Shaping an antibody against an antibiotic biosynthesis monooxygenase

Our target was an antibiotic biosynthesis monooxygenase from Gammaproteobacteria, possibly a single domain of it: MSEITLQGYILVPEEDLAAVVAELPMHIALTLQESGCKAFEVTQDSGDARIFRVYEKFSNRSAFEAHQSRVEGSLWGSITANAERHYDISEGS

The starting antibody Fv, with heavy (H:) and light (L:) chains each numbered sequentially, was: VH: QVQLVESGGGLVKPGGSLRLSCAASGFTFSSSAASWVRQAPGKGLEWVGRIISTKYVVTTDYAAPVKGRFTFSRDDSKNTLYLQMSSLKTEDTALYYCTTLVPSPSGYLPYSEYWGQGTLVTVSS VL: DIQMTQSPSSLSASVGDRVTITCRASQSVVLFLNWYQQKPGKAPKFLIYAYYNLAGGVPSRFRGSGSGTDFTLTISSLQPEDFATYYCQQNFGYPYTFGQGTKVEIK

Folding the sequences together gives this model.
């Protein structure tokens, strides 16, 4: 079974910060309920409020792709549509 | 400076309606995360609901006791958030606060949450 | 709904005392726990967010700690202006819920 790990960060435009901070808990809660989610951590950077550091682990690529599809159609996806994404994705372990 | 000023509270009979206003300065509701929180006399705090707004998205969520009776709306020309209350009950008697989350400028922490001074709603026959 | 239980409901303390208030959630709120301070006749003041981060302008004698279901607010050396009621709040799941409050009174 090839686990998928995503880590990195997003850079959120200032005008979207209030919405992102407000919706982040729900985004985490919904992701932790997904089948195949092994870890999901998002934390705001202590030095730059626009940066949210992300660590995700999914049991396989199918679970990871299901997560991405749900996010694309979610409120979180809409709120973060203009964020820059800086991710490293790896398979295995 | 961020300020929130609530208004529109008063005495109303059970079954009645009332609209509360929350006028803002120092930020805009059109790109914000705001809530209403109430406090019955001598009691603790109770979350009523939230409205999250971006340039393209507006979403609301309500606490179960008020769902279907309370509705949020926004007037961007007046930078004002409204709480429309209907089918009021005596248990809705409370001081109603408007709150908003204001993130720090780019690259800096912490963000702040601002509260108005509240507007009193009394539901009594 | 996620129930928040604070302990104690009230306490008496002197200026300079170390004060500890606890907050227990009925289920994990991960790290999404806030603290508020409220003085009589005033709106609540945002004190701590995401369990340990001090809000702007909050003195360093305030400290938040914990995770999951168990959280603590500590005031290391109580000052005259700290006599107030303190509330925890989870903002992990809707509806957001508050603890019942802890009143800190002068001894």
């Amino acid at each position: 079974m090839s686990e998928i790990t995503l880590q990195g960060y997003i850079l959120v435009p200032e005008e979207d910060l209030a919405a992102v901070v407000a919706e982040l808990p729900m985004h985490i809660a919904l992701t932790l309920q997904e089948s195949g989610c092994k870890a999901f951590e998002v934390t705001q950077d202590s030095g730059d409020a626009r940066i949210f550091r992300v660590y995700e682990k999914f049991s396989n690529r199918s679970a990871f792709e299901a997560h991405q599809s749900r996010v694309e159609g979610s409120l979180w996806g809409s709120i973060t549509a203009n964020a820059e994404r800086h991710y490293d994705i790896s398979e295995g372990s | 400076q961020v300020q929130l000023v609530e208004s529109g509270g008063g005495l109303v009979k059970p079954g009645g309606s009332l609209r509360l206003s929350c006028a803002a300065s120092g930020f805009t509701f059109s790109s914000s995360a705001a809530s209403w929180v109430r406090q019955a006399p001598g009691k603790g705090l109770e979350w009523v609901g939230r409205i999250i707004s971006t340039k393209y998205v507006v979403t609301t969520d309500y606490a179960a006791p008020v769902k279907g009776r309370f509705t949020f709306s926004r007037d961007d020309s007046k930078n004002t958030l409204y709480l429309q209350m209907s089918s009021l009950k005596t248990e809705d008697t409370a001081l109603y606060y408007c709150t908003t989350l204001v993130p720090s400028p780019s690259g800096y922490l912490p963000y702040s949450e601002y509260w108005g001074q509240g507007t009193l709603v009394t539901v009594s026959s | 709904d996620i129930q928040m239980t604070q302990s104690p409901s009230s306490l008496s303390a002197s200026v300079g005392d170390r004060v500890t208030i606890t907050c227990r959630a009925s289920q994990s709120v991960v790290l999404f726990l806030n603290w508020y301070q409220q003085k009589p006749g005033k709106a609540p003041k945002f004190l701590i967010y995401a369990y340990y981060n001090l809000a702007g302008g909050v003195p360093s004698r305030f400290r938040g700690s914990g995770s999951g279901t168990d959280f603590t607010l500590t005031i290391s050396s109580l000052q005259p202006e700290d006599f107030a009621t303190y509330y925890c709040q989870q903002n992990f799941g809707y509806p957001y819920t508050f603890g019942q409050g802890t009143k800190v009174e002068i001894k």

All structures and binding outcomes here came from computer prediction, and none was measured in an experiment.

We began with H:S31Q/H:S53D. H:Ser31 made a hydrogen bond to the backbone of the target's Glu15, and H:Ser53 grazed Ala19 (residues without a prefix are the target's). The pair was predicted to diminish binding sharply and was dropped. The variant could not be placed reliably, so no contacts explained the loss, though a new carboxylate may have been unwelcome near the acidic Glu15 and Asp16.

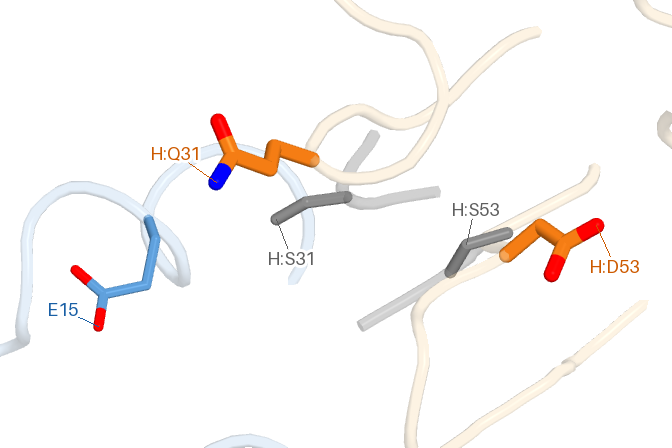
H:S31Q/H:S53D laid onto the earlier pose near Glu15, with old side chains gray, new ones orange and target residues blue. Only one of the repeated predictions is pictured each time, with dashes for its possible hydrogen bonds; only those that persist from model to model count as bonds in the text.

The second step, again from the start, was H:S31T/H:P105L/H:P110L. H:Ser31 had its bond to Glu15, H:Pro105 brushed Glu14, and H:Pro110 had no consistent partner. This variant scored above the start and became the best design so far. H:Thr31 now rested against Glu15, H:Leu105 against Glu14 and H:Leu110 against Gln44. Leucine reaches farther than proline and can cover the carbon stems of polar side chains, which probably helped, although the three substitutions shared the credit.

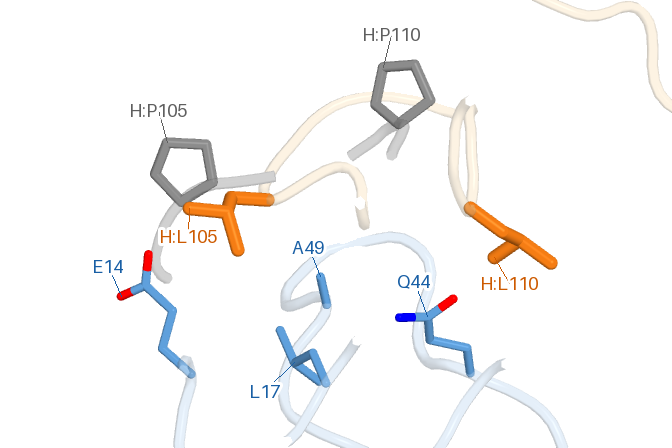
H:P105L/H:P110L with Glu14, Leu17, Gln44 and Ala49.

Next came H:Y56S/L:F92W. H:Tyr56 lay against Asn82 and hydrogen-bonded to it, while L:Phe92 sat on Ala29. The predicted effect was strongly negative, and we kept neither. With no trustworthy pose to inspect, we could only suspect that the larger indole crowded the helix at Ala29, or that serine left too little at H:56 in this design.

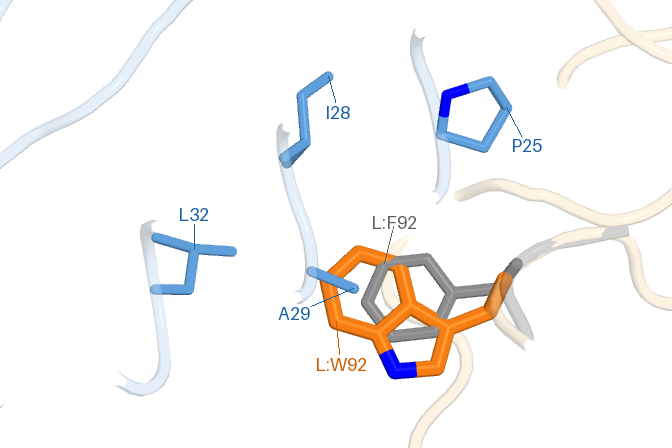
L:F92W laid onto the earlier pose beside Pro25, Ile28, Ala29 and Leu32.

In the fourth step, H:P103V/L:V30Y, we replaced a proline nestled against Leu17 and Ala18 and a valine that just reached Leu32. The result scored far below the best design so far and was discarded. Its position on the target was uncertain. A branched valine might have disturbed the heavy-chain loop, or tyrosine might have been too bulky beside Leu32.

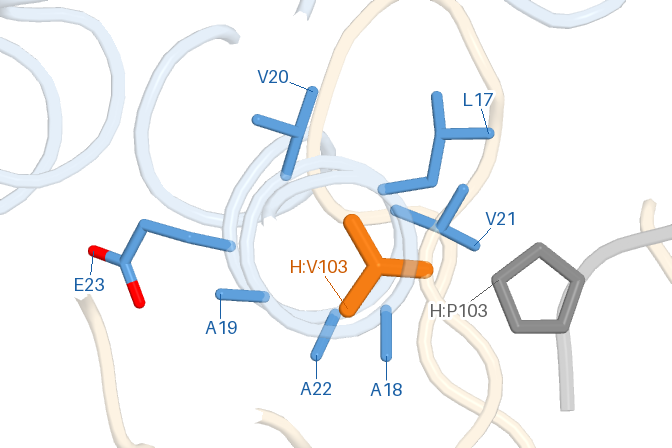
H:P103V laid onto the earlier pose along the target from Leu17 to Glu23.

Then we tried L:V30L/L:G93L. L:Val30 had only its slight contact with Leu32, and L:Gly93 skimmed Met26. The pair was predicted to boost binding, and both were carried forward. L:Leu93 settled onto Met26 and Ala29, while L:Leu30 lightly touched Ile28 and Leu32; H:Thr31 loosened from Glu15. The likeliest gain came from putting a hydrophobic side chain over exposed nonpolar helix surface, where glycine had offered none.

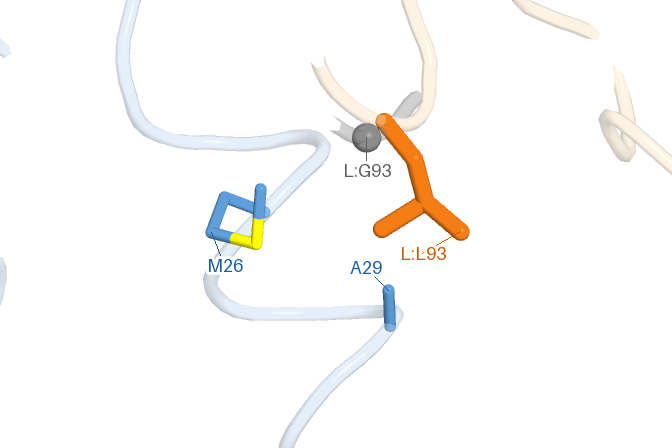
L:G93L with Met26 and Ala29.

The sixth step was L:N91Y/L:F92L. L:Asn91 was at the fringe of Pro25, and L:Phe92 by now covered Pro25 and Ala29. This was computed to be favorable and gave us a new best design so far. L:Tyr91 lay against Pro25, L:Leu92 kept the phenylalanine's partners, and L:Leu30 closed onto Leu32, although H:Tyr56 lost its hold on Asn82. Aromatic rings pair well with proline, and the smaller leucine may have let the neighboring side chains fit more snugly.

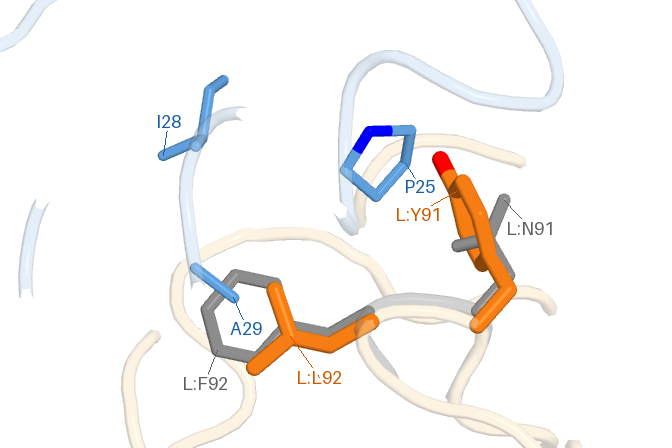
L:N91Y/L:F92L with Pro25, Ile28 and Ala29.

From there we made H:A33S/H:V57G/L:F32W. H:Ala33 sat against Ala18, H:Val57 against Ser78 and Ile79, and L:Phe32 against Pro25 and Ile28. The combination was predicted to destabilize the complex severely, so it was set aside. L:Trp32 kept its partners and added Leu24, but H:Ser33 only grazed Ala22, H:Gly57 lost touch with the target, and H:Ile52 left Ala22. New bonds from H:Lys55 and H:Tyr56 to Asp16 apparently could not make up for the lost nonpolar contact.

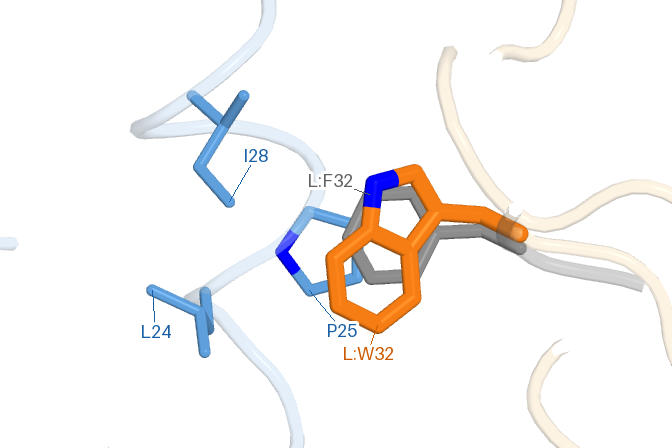
L:F32W with Leu24, Pro25 and Ile28.

The eighth step combined H:V57I/H:Y111Q/L:V29I. H:Val57 covered Ser78 and Ile79, H:Tyr111 leaned on Val21, and L:Val29 had no regular contact. The variant scored about level with the best design so far, which we retained. H:Ile57 held the same partners, H:Gln111 barely reached Val21, L:Ile29 stayed clear, and H:Tyr56 returned to Asn82. Either the ring on Val21 contributed little, or small gains elsewhere offset its loss.

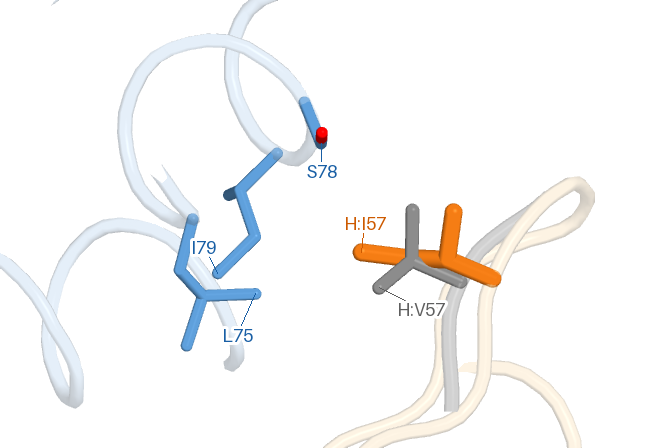
H:V57I with Leu75, Ser78 and Ile79.

We followed with H:Y56T/H:Y111F. At this point H:Tyr56 only brushed Asn82, and H:Tyr111 lay on Val21. The predicted effect was neutral, and the pair was not adopted. H:Thr56 made no lasting contact, H:Phe111 stayed on Val21, and H:Leu101 picked up Ala22. Neither the ring at H:56 nor the hydroxyl at H:111 seemed necessary in this design.

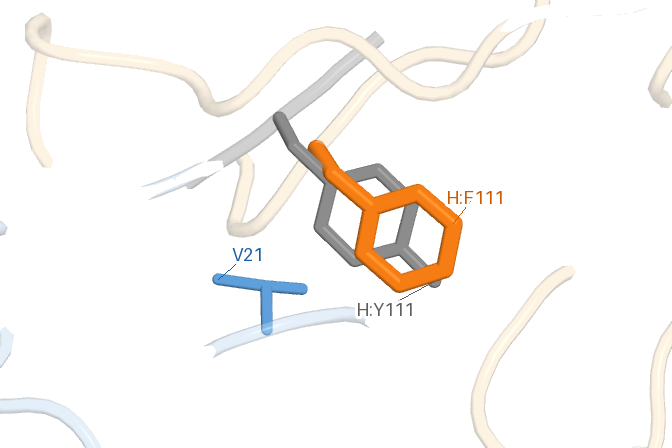
H:Y111F with Val21.

The tenth step was H:I52N/H:S104G/L:Y94D. H:Ile52 spanned Ala19 and Ala22, H:Ser104 skimmed Ala49, and L:Tyr94 rested on Met26. These substitutions were computed to be highly unfavorable and went no further. No dependable pose emerged, but we could infer a cost from facing nonpolar surface with asparagine and aspartate, which are expensive to strip of water. The glycine may also have loosened its loop.

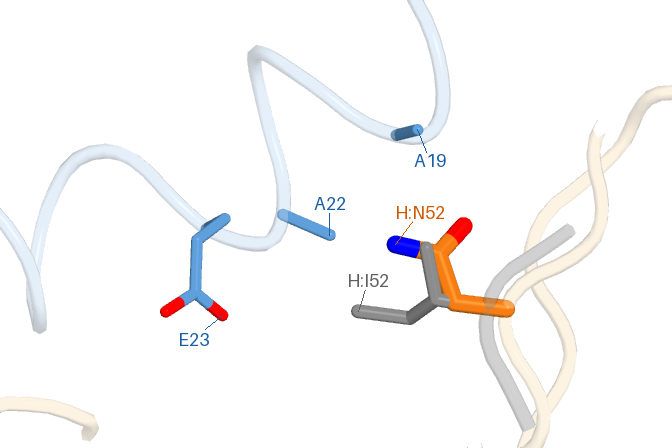
H:I52N laid onto the earlier pose beside Ala19, Ala22 and Glu23.

With H:T31D/H:S53F we changed two light contacts, H:Thr31 with Glu15 and H:Ser53 with Ala19. The pair was predicted to diminish binding, and we left it behind. H:Asp31 pressed against Glu15 with its negative charge close to Asp16, while H:Phe53 found no stable partner. H:Tyr56 regained its bond to Asn82 and H:Val57 reached Leu75, but repulsion from the acidic patch plausibly outweighed them.

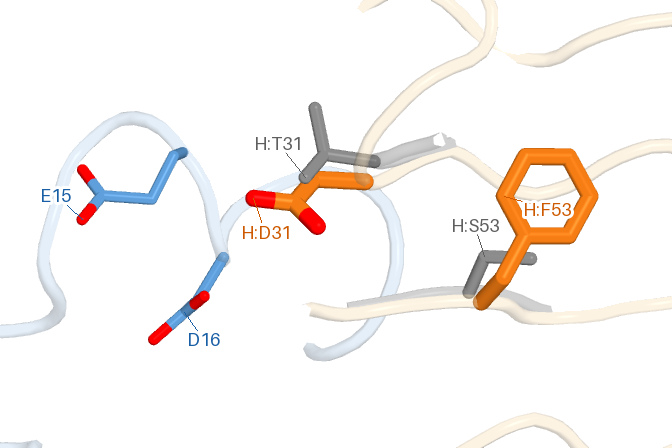
H:T31D/H:S53F with Glu15 and Asp16.

The twelfth step was H:P103S/H:S104L. H:Pro103 touched Leu17 and Ala18, and H:Ser104 was at the edge of Ala49. Predicted binding hardly moved, so the best design so far stood. H:Ser103 kept Leu17 but not Ala18, H:Leu104 did not engage the target, and H:Tyr56 moved onto Asn82. Proline itself therefore looked dispensable at H:103, at least when another small residue took its place.

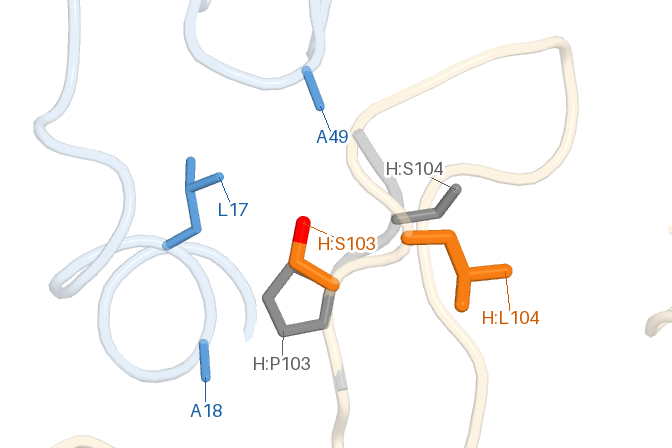
H:P103S/H:S104L with Leu17, Ala18 and Ala49.

Then came H:A33Y/H:P103Y, replacing the alanine on Ala18 and the proline on Leu17 and Ala18. The variant scored below the best design so far and was not kept. H:Tyr33 covered Ala18, Ala22 and Glu23 and hydrogen-bonded to Glu23; H:Tyr103 reached Leu17, Val21 and Ala49 and hydrogen-bonded to Gln44. Yet the pose shifted. Despite further gains at Glu15 and Asp16, H:Ile52 lost Ala19 and Ala22, and H:Thr59 lost Leu75. The large rings probably won their contacts by prying apart an existing close fit.

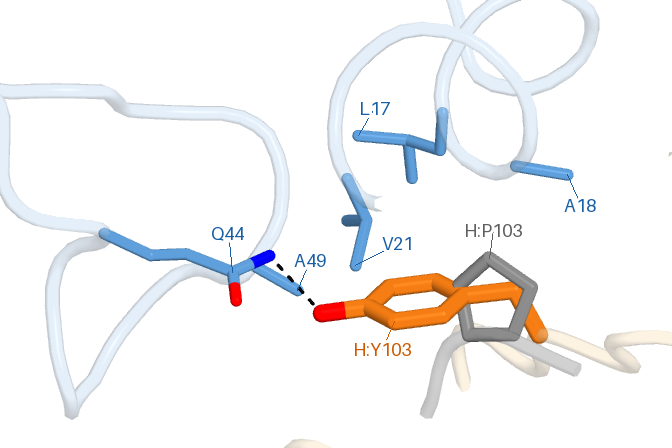
H:P103Y with Leu17, Ala18, Val21, Gln44 and Ala49.

In the fourteenth step, H:I52V/H:S104A, we trimmed the isoleucine over Ala19 and Ala22 and the serine near Ala49. The pair was computed to be neither favorable nor unfavorable and was not taken up. H:Val52 held Ala19 alone, and H:Ala104 still grazed Ala49. Meanwhile H:Thr31 met Glu15, H:Thr54 met Asp16, and L:Tyr94 hydrogen-bonded to Glu23. A shorter side chain seemed acceptable at H:52 when it remained hydrophobic.

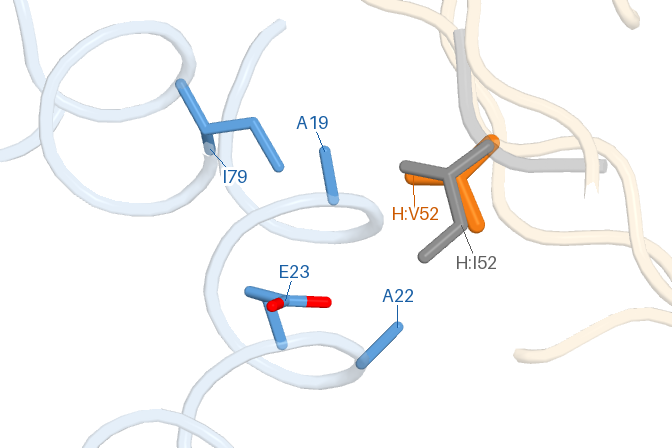
H:I52V with Ala19, Ala22, Glu23 and Ile79.

After that we tested H:V57I/H:S104L/H:Y108P. H:Val57 lay on Ser78 and Ile79, while H:Ser104 and H:Tyr108 brushed Ala49 and Ser46, respectively. Again the variant scored about even, and nothing was carried forward. H:Ile57 kept only Ser78, H:Leu104 remained at the margin of Ala49, H:Pro108 drew clear, and H:Thr31 settled on Glu15. The target's loop around Ser46 and Ala49 appeared peripheral.

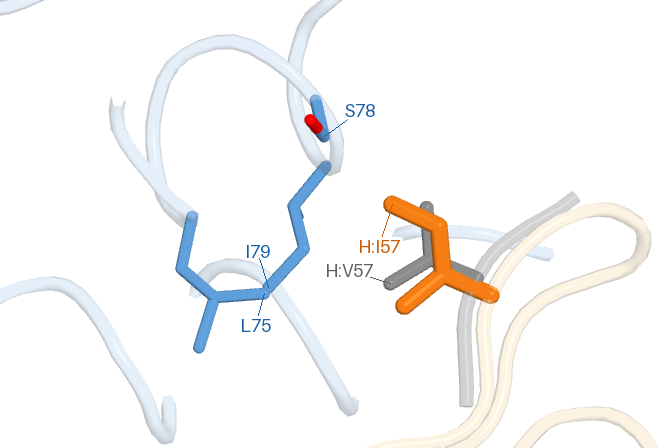
H:V57I with Leu75, Ser78 and Ile79.

The sixteenth step paired H:Y56K/L:F32W. H:Tyr56 was just within reach of Asn82, and L:Phe32 covered Pro25 and Ile28. No real change in the stability of the complex was predicted, and we stayed with the best design so far. H:Lys56 hydrogen-bonded to Asn82, L:Trp32 again added Leu24, and H:Thr31 touched Glu15. Since tryptophan was tolerated here, the large loss in the seventh step more likely came from H:A33S, H:V57G or both.

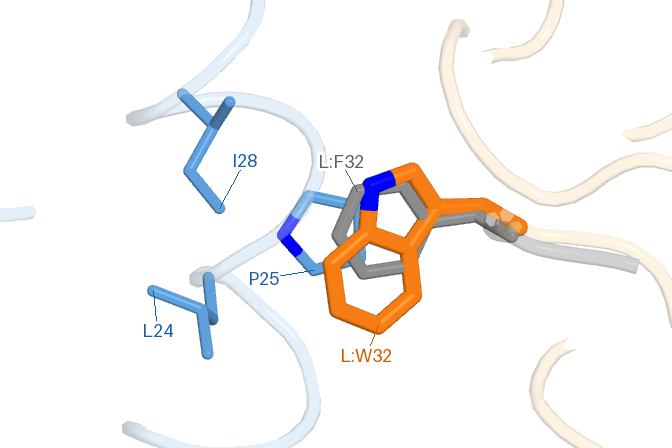
L:F32W with Leu24, Pro25 and Ile28.

The seventeenth step was H:A33I/H:L105E. H:Ala33 sat on Ala18, and H:Leu105 on Glu14. The predicted effect was negative, and both were dropped. H:Ile33 spread over Ala18, Ala19 and Ala22, but H:Ile52 lost Ala22, H:Leu101 lost Ala18 and H:Pro103 lost Leu17. H:Glu105 no longer engaged the target. New contacts with Glu15, Glu23 and the Met26 backbone did not compensate. Isoleucine probably displaced its neighbors, and Glu14 may have repelled the glutamate.

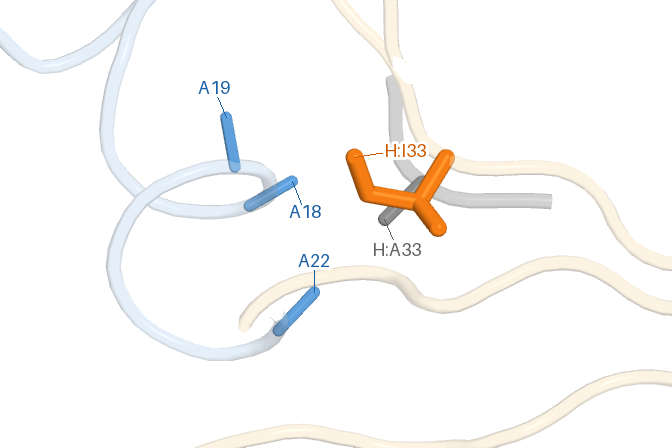
H:A33I with Ala18, Ala19 and Ala22.

The best design overall was thus the one from the sixth step, carrying H:S31T/H:P105L/H:P110L/L:V30L/L:N91Y/L:F92L/L:G93L. It scored far above the start, with a confidently predicted interface, and its sequence was: VH: QVQLVESGGGLVKPGGSLRLSCAASGFTFSTSAASWVRQAPGKGLEWVGRIISTKYVVTTDYAAPVKGRFTFSRDDSKNTLYLQMSSLKTEDTALYYCTTLVPSLSGYLLYSEYWGQGTLVTVSS VL: DIQMTQSPSSLSASVGDRVTITCRASQSVLLFLNWYQQKPGKAPKFLIYAYYNLAGGVPSRFRGSGSGTDFTLTISSLQPEDFATYYCQQYLLYPYTFGQGTKVEIK

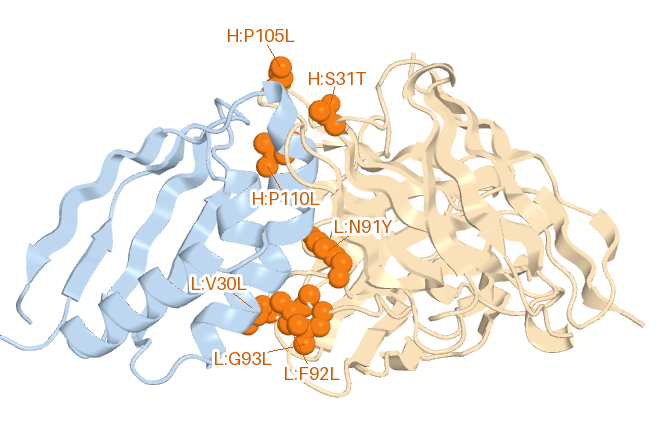
The whole final complex, with the target pale blue, the binder pale orange and side chains that differ from the start as orange spheres.

So what did this target want? Above all, the predictions favored close, nonpolar cover of the helical surface from Leu17 to Leu32. On the light chain, that meant aromatic rings at L:32 and L:91 on Pro25, a tyrosine at L:94 on Met26, and leucines at L:30, L:92 and L:93 over Leu32, Ala29 and Met26. On the heavy chain, it meant alanine at H:33 against Ala18, a branched hydrophobic residue at H:52 over Ala19, leucine at H:101 on Ala18 and Val21, and a small residue at H:103 on Leu17.

Around that center, the predictions favored leucines at H:105 and H:110 on Glu14 and Gln44, and valine or isoleucine at H:57 by Ser78 and Ile79. The best design also placed H:Thr54 on Ile79 and H:Thr59 on Leu75, with salt bridges from H:Arg50 to Glu23 and H:Lys55 to Glu15, though these positions were never varied. H:56, H:104, H:108 and H:111 each accepted some substitutions without predicted gain.

The predictions argued against acidic residues near Glu14, Glu15 and Asp16, against extra bulk at H:33, H:103 or L:92, and against polar residues at H:52 or L:94. Because substitutions always came in groups, each of those warnings remained an inference. Across the steps, the predictions favored filling vacant space while preserving the neighbors' fit.